# Minibinder design against a bacterial HEAT repeat domain-containing protein

Target, a bacterial HEAT repeat domain-containing protein: MPSTDPTLKQALLDCDPTSAADLSDVYKQFSGNKHFTHQLVTWLADKSLQRGASWLLKKHLEADTSIPLREVNRLYDVLPQLEHWETKLHVLQCLPMLSISSEQKKTVEAFLRTCLVAPNKFVRAWAYSGFYTLATQHAEYQKTVEQYLEMALRDEAPSVKARIRQILKTAKPFEKQ

Starting binder: MVEFFISILRSMYRKARRRGNKNTPEILELIRIFIKIASKLDDPDDIYKLFMRVVRLIKILSN

Here is the predicted structure of the unmutated complex.
């Protein structure tokens, strides 16, 4: 019997990326590793690994663990390579916990626009949240995002409307320009 | 059907471009996104819903 310890990559390859229980076990085993975040961001570019890697990254950020700005920028650079709706959803849910630099705002905006028209309603719902996050950090988006939210309250699926109502209920109005 | 929708979106893009709209790169990107997603959809109703989502966004970007 081989005596080698499993690696994080092998654990992700072996687990069911749709199983929260499997992914929680991987997180427990590997989240203390020195290169954990770096490896997860690297694997967002990989179609077979990105669902699990994005789930683990979201879990890590929700545990109030910050990630280095270099890794945040690498995350934004990989956005065009996200293929699965689950990966897109997990990354959209990370955005409120991340800063968006002026150098990366256009890249994030393009990703969000793709997600606003996605067939999956959960991706669309969190894309609206993502645009709200972008507008709180970059005021030039505020008027457009208000128009997007008004449009969505008229025209979107009920679950998307519910998400937007929650954003509006708990958010402060954008400051006047 | 998809070709007809694309022709409408391109007409909206050309109108925005002639008017000097600053968001024309974003409008063009939405057309590319429409083409990519529509190519993966089989149900005409899903394609129409995608088209309408794209039209609504282009109208906002064009004002």
């Amino acid at each position: 019997m081989p005596s080698t310890d499993p690696t994080l990559k092998q654990a992700l390859l072996d687990c069911d990326p749709t199983s929260a229980a499997d992914l929680s076990d991987v997180y427990k085993q590997f989240s203390g590793n020195k290169h954990f975040t770096h490896q997860l961001v690297t694997w967002l570019a990989d179609k077979s690994l990105q669902r699990g890697a994005s789930w683990l990254l979201k879990k890590h950020l929700e545990a109030d663990t910050s990630i280095p700005l270099r890794e945040v920028n690498r995350l934004y650079d990989v956005l065009p390579q996200l293929e699965h709706w689950e990966t897109k959803l997990h990354v959209l849910q990370c955005l409120p916990m991340l800063s968006i630099s002026s150098e990366q705002k256009k890249t994030v905006e393009a990703f969000l626009r793709t997600c606003l028209v996605a067939p999956n309603k959960f991706v669309r719902a969190w894309a609206y949240s993502g645009f709200y996050t972008l507008a709180t950090q970059h005021a030039e988006y505020q008027k457009t995002v208000e128009q997007y939210l008004e449009m969505a309250l008229r025209d979107e699926a009920p679950s998307v409307k519910a998400r937007i109502r929650q954003i509006l209920k708990t958010a402060k109005p954008f400051e006047k320009q | 059907m998809v070709e007809f929708f694309i022709s409408i979106l391109r007409s909206m893009y050309r109108k925005a471009r002639r008017r000097g709209n600053k968001n024309t790169p974003e409008i063009l990107e939405l057309i590319r996104i429409f083409i990519k997603i529509a190519s993966k959809l089989d149900d005409p109703d899903d394609i129409y819903k995608l088209f309408m989502r794209v039209v609504r966004l282009i109208k906002i970007l064009s004002n």

All structures and binding effects here are computed predictions that await experimental testing.

## Helices 2 and 3 against target R113, V117 and M151

The first mutant combined L30S, R53W and N63S. Binder L30 (helix 2) had rested on target R113, R53 (helix 3) on target V117 and R124, and terminal N63 had grazed target Q147. It greatly underperformed the starting design in silico. No reliable binding pose emerged; serine may have offered too little surface, or tryptophan too much bulk.

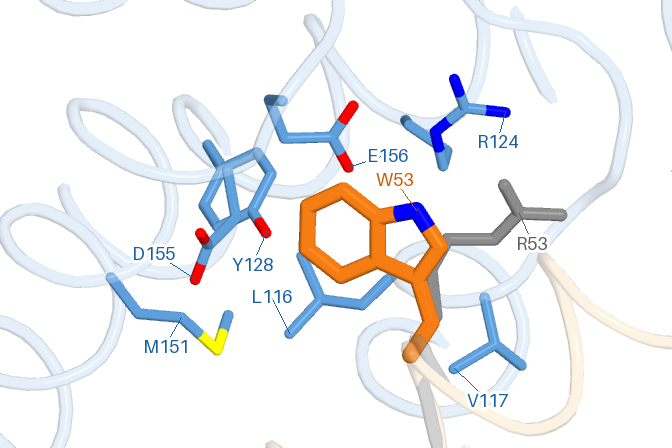
R53W overlaid on the earlier pose, with the old side chain gray, the new one orange and target residues, including V117 and R124, blue. Throughout, dashed lines are the polar contacts of just the one model drawn; the discussion ignores those that don't recur across predictions.

R53N and R56W replaced two helix 3 arginines, one beside target V117, the other touching target M151 and salt-bridging D155. In silico, the pair underperformed by a wide margin. The binder could not be placed confidently, leaving the responsible mutation unknown.

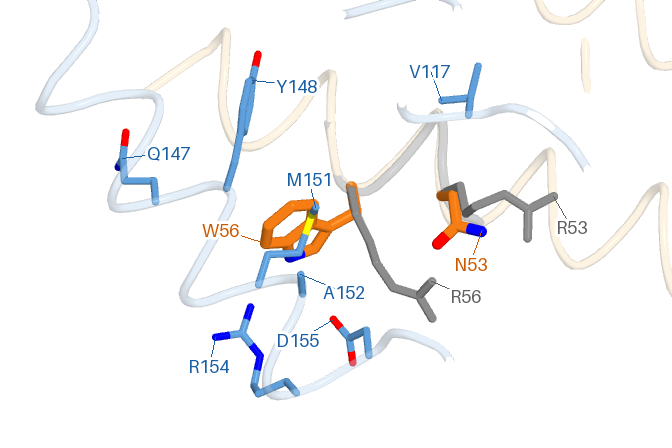
R53N and R56W overlaid on the earlier pose, near target V117, M151 and D155.

E29D and I60V shortened two side chains. E29 had touched target A110 and salt-bridged R113, while I60 had lain against target Q147, Y148 and M151. This mutant outperformed the start in silico and became the running best. D29 kept the salt bridge and packed against R113, and V60 retained isoleucine's partners. Shorter residues possibly fitted more easily, though neither was tested alone.

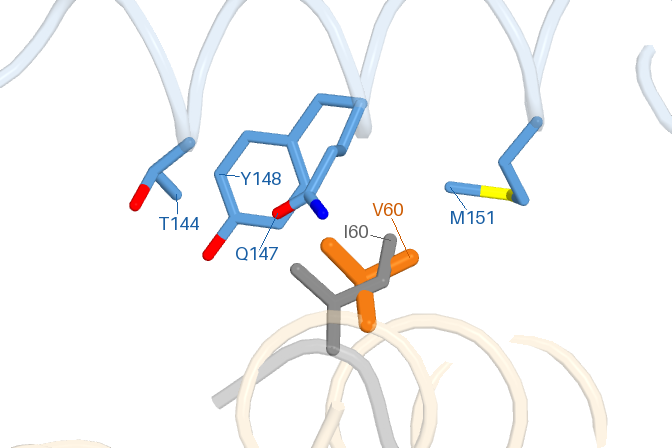
I60V among target T144, Q147, Y148 and M151.

L41F altered a loop residue that had grazed target P119, and V60L replaced the valine facing target Q147, Y148 and M151. The result underperformed the running best heavily in silico. F41 reached P119 and L60 kept valine's partners, but binder I37 left P119, R56 left M151, and E26 lost its salt bridge to target K106. The added bulk may have shifted the binder.

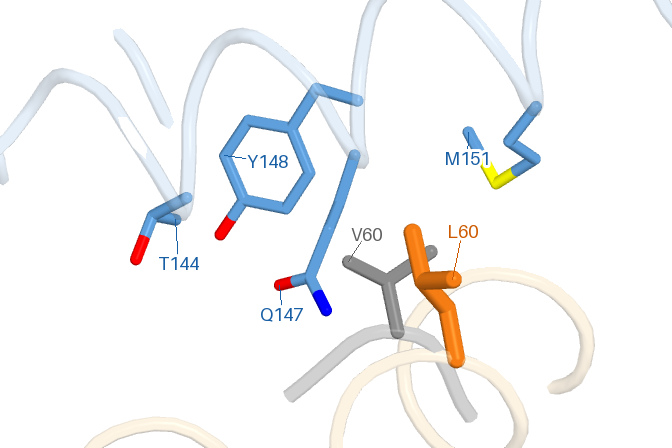
V60L beside target Q147, Y148 and M151.

D29F came with L50N. Binder D29 had paired with target R113, and L50 had covered target V117. The mutant underperformed in silico. F29 touched target A110 and R113 without a salt bridge, and N50 hydrogen-bonded to the V117 backbone, while binder L30 and I33 slipped off R113. The new bond apparently could not offset the lost charge pairing and packing.

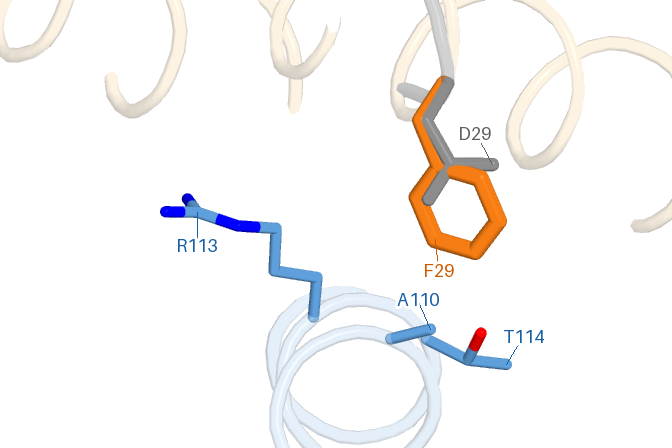
D29F beside target A110, R113 and T114.

## The patch around target V117 and its flanks

R53E and V54H changed two binder residues lying on target V117, with R53 also near the like-charged target R124. They underperformed severely in silico, and no dependable pose was found. Glutamate might have been expected to suit R124, but any benefit was perhaps outweighed by putting polar groups against a hydrophobic valine.

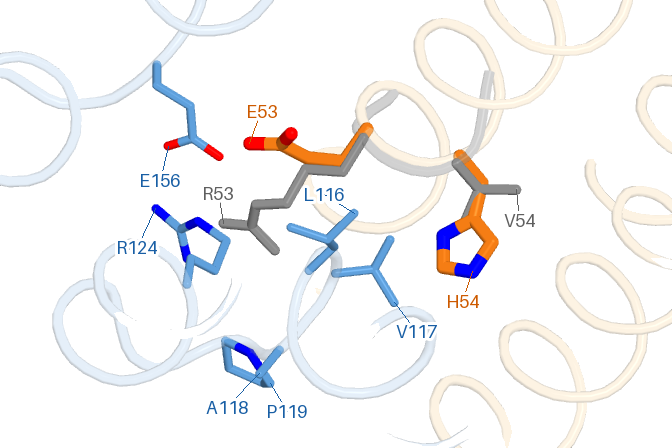
R53E and V54H overlaid on the earlier pose, near target V117 and R124.

L50A and R53I likewise replaced residues that had touched target V117. In silico, this mutant greatly underperformed the running best. Its placement was uncertain, but the shorter side chains plausibly left V117 poorly covered.

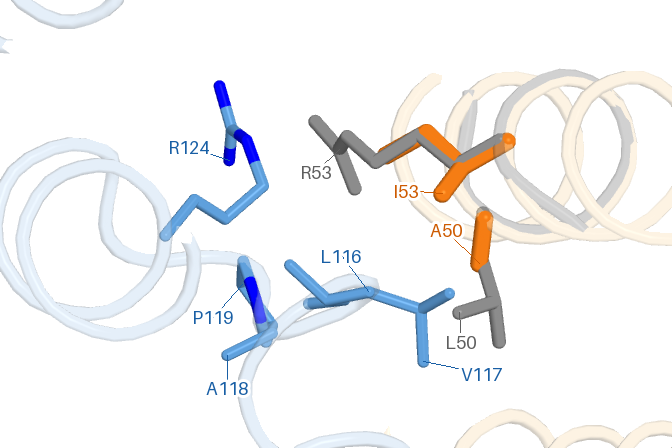
R53I and L50A overlaid on the earlier pose, near target V117, P119 and R124.

L57F was paired with V60T. Binder L57 had contacted target L116, V117, Y148 and M151, and V60 had shared the last two and reached Q147. The pair underperformed by a large margin in silico. F57 kept leucine's partners and T60 lost M151, while the salt bridges from helix 2 to target K106 and R113 disappeared. The larger ring may have tilted the binder, and threonine's hydroxyl may have suited this nonpolar patch poorly.

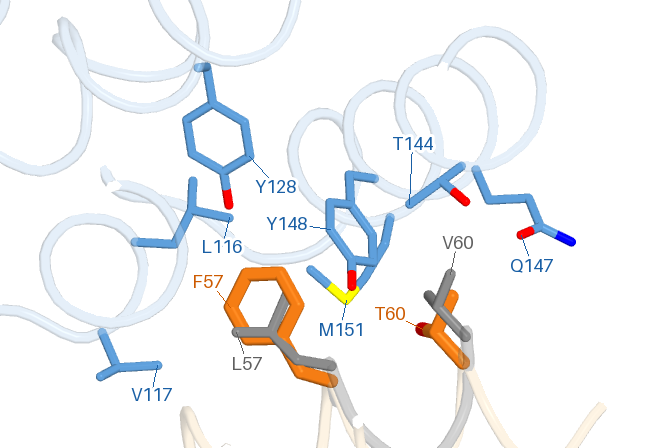
L57F and V60T among target L116, V117, Q147, Y148 and M151.

L30I, I33Y and R53K spanned both helices. Binder L30 and I33 had leaned on target R113, I33 also on T114, and R53 on target V117 and R124. Together the mutations underperformed sharply in silico. No trustworthy pose remained to explain why, although tyrosine could have crowded the target helix.

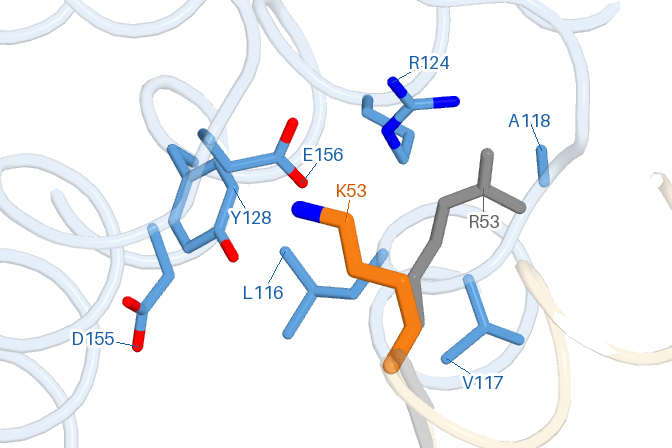
R53K overlaid on the earlier pose, near target V117 and R124.

## The span from target E109 to Q147 and D155

E26K and N63Q lay at opposite ends of the interface. Binder E26 had salt-bridged target K106 and touched R113, but sat near the negative E109; N63 had only brushed target Q147. In silico, the mutant outperformed the running best, and both mutations were carried forward. K26 formed a salt bridge with E109, and the longer Q63 hydrogen-bonded to Q147. Turning repulsion into attraction probably helped, though the new hydrogen bond could also account for the gain.

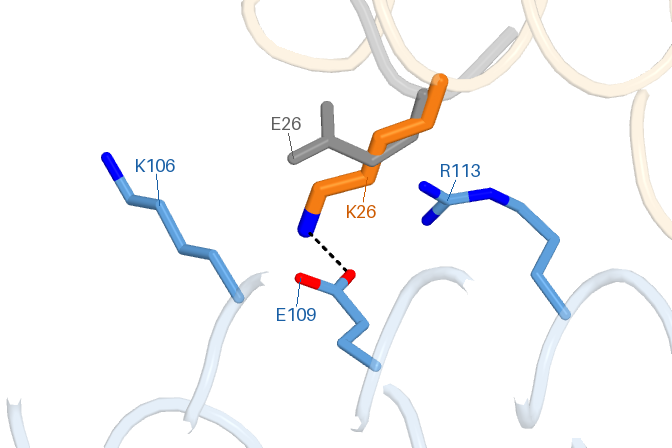
E26K beside target K106, E109 and R113.

I33S and R56Y replaced the isoleucine on target R113 and T114 and the arginine on target M151 and D155. This combination strongly underperformed in silico. S33 scarcely reached the target, and Y56 kept M151 without the salt bridge. Binder R53 also lost a hydrogen bond to the target V117 backbone. Reduced packing at position 33 was a plausible contributor.

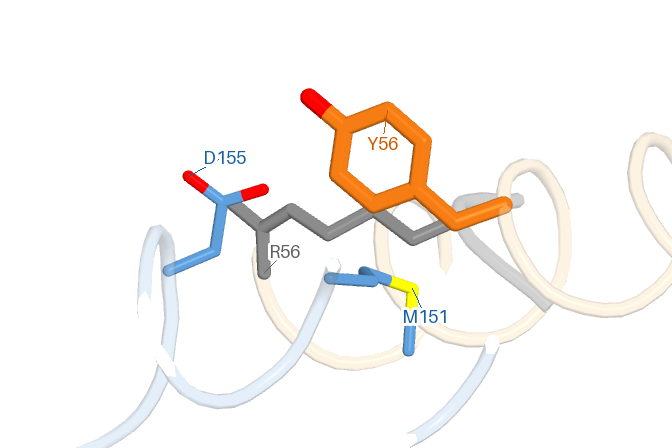
R56Y beside target M151 and D155.

K26N and I37V changed the binder's partners for target E109 and P119, respectively. The mutant underperformed badly in silico. N26 hydrogen-bonded to target R113 but gave up the E109 salt bridge, and V37 made no lasting contact. Helix 2 had probably lost support at both ends.

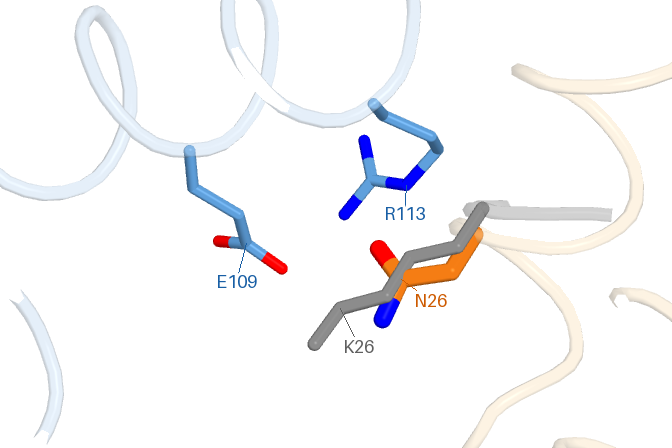
K26N beside target E109 and R113.

D29E and I33Q altered two residues that had pressed on target R113, with D29 supplying a salt bridge. In silico, they underperformed the running best. E29 merely grazed target T114, Q33 kept only T114, and binder R53 and L57 came away from target V117. Glutamate had bridged to R113 in the starting design, so its effect seemed to depend on its neighbours.

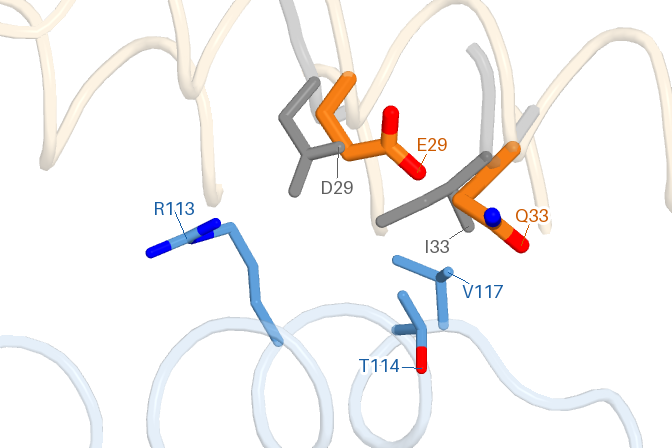
I33Q and D29E near target R113, T114 and V117.

R56N and V60P replaced helix 3 residues that had faced target M151 and D155, and target Q147 and Y148, respectively. This mutant underperformed drastically in silico and yielded no credible pose. Proline, which lacks a backbone amide hydrogen, likely disrupted the helix.

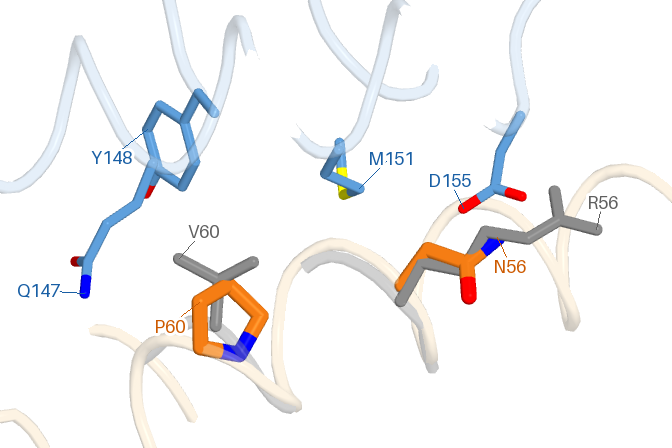
V60P and R56N overlaid on the earlier pose, near target Q147, Y148, M151 and D155.

D29Q and V60L exchanged the aspartate paired with target R113 and the valine on target Q147 and Y148. By a wide margin, the pair underperformed in silico. The pose was unresolved, but neutral glutamine could not have kept the salt bridge. Both mutants carrying L60 fared poorly, suggesting that leucine's shape was a poor match.

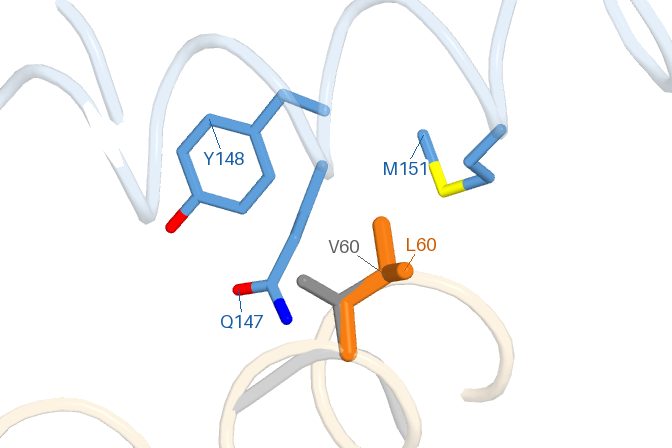
V60L overlaid on the earlier pose, near target Q147, Y148 and M151.

## Helix 3 and the turn from helix 2

I37Q, R56G and L57V came together. Binder I37 had touched target P119, R56 had engaged target M151 and D155, and L57 had contacted target L116, V117, Y148 and M151. The mutant outperformed the running best in silico and replaced it. Q37 hydrogen-bonded to the target T114 backbone, G56 hardly reached M151, and V57 retained L116 and Y148. The D155 salt bridge was thus dispensable in this combination. The new bond or a less bulky helix 3 may have helped, but their effects were not separated.

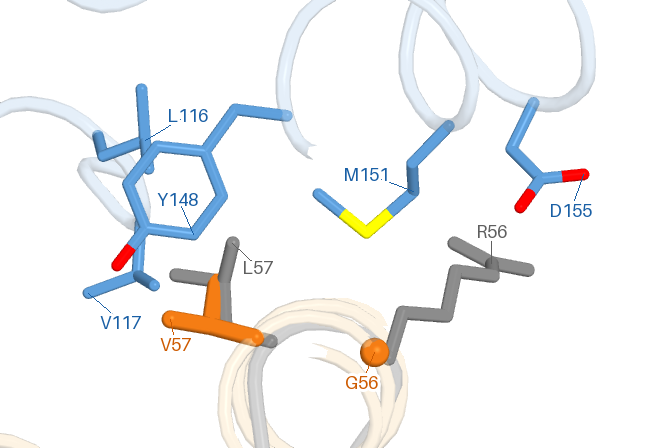
L57V and R56G near target L116, V117, Y148, M151 and D155.

D42S, in the binder's loop, and D45K, early in helix 3, replaced residues with no persistent target contact. In silico, the mutant performed about level with the running best, which was retained. Neither new residue engaged the target, which probably explained the similar result, although binder V57 lost contact with target L116.

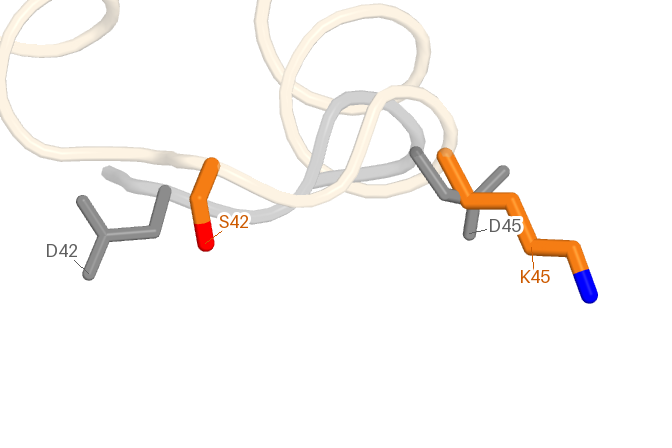
D42S and D45K, with no target residue near enough to be drawn.

## The whole interface

The overall best design carried E26K, E29D, I37Q, R56G, L57V, I60V and N63Q. It far outperformed the starting design in silico, and its interface was predicted with confidence.

Final binder: MVEFFISILRSMYRKARRRGNKNTPKILDLIRIFIKQASKLDDPDDIYKLFMRVVGVIKVLSQ

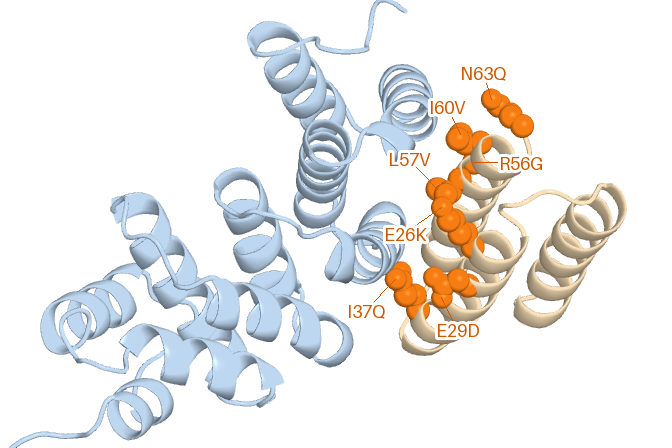
The final complex, with the target pale blue, the binder pale orange and the side chains that differ from the start as orange spheres.

On helix 2, the predictions favored charges matched to the target: lysine at binder position 26 for target E109, and aspartate at 29 for target R113. Aliphatic L30 and I33 packed along that arginine, and Q37 offered an amide to the target T114 backbone.

On helix 3, they favored nonpolar L50 and V54 over target V117, along with R53, which hydrogen-bonded to its backbone despite the nearby target R124. Compact valines at binder positions 57 and 60 suited the surface around target Y148, terminal Q63 reached target Q147, and position 56 tolerated glycine.

The predictions disfavored replacing binder R53, losing the charge at 26 or 29, putting polar residues at 33, 50 or 54, and using phenylalanine at 57 or leucine, threonine or proline at 60. Every mutant carried several mutations, so these preferences for single positions remain inferences.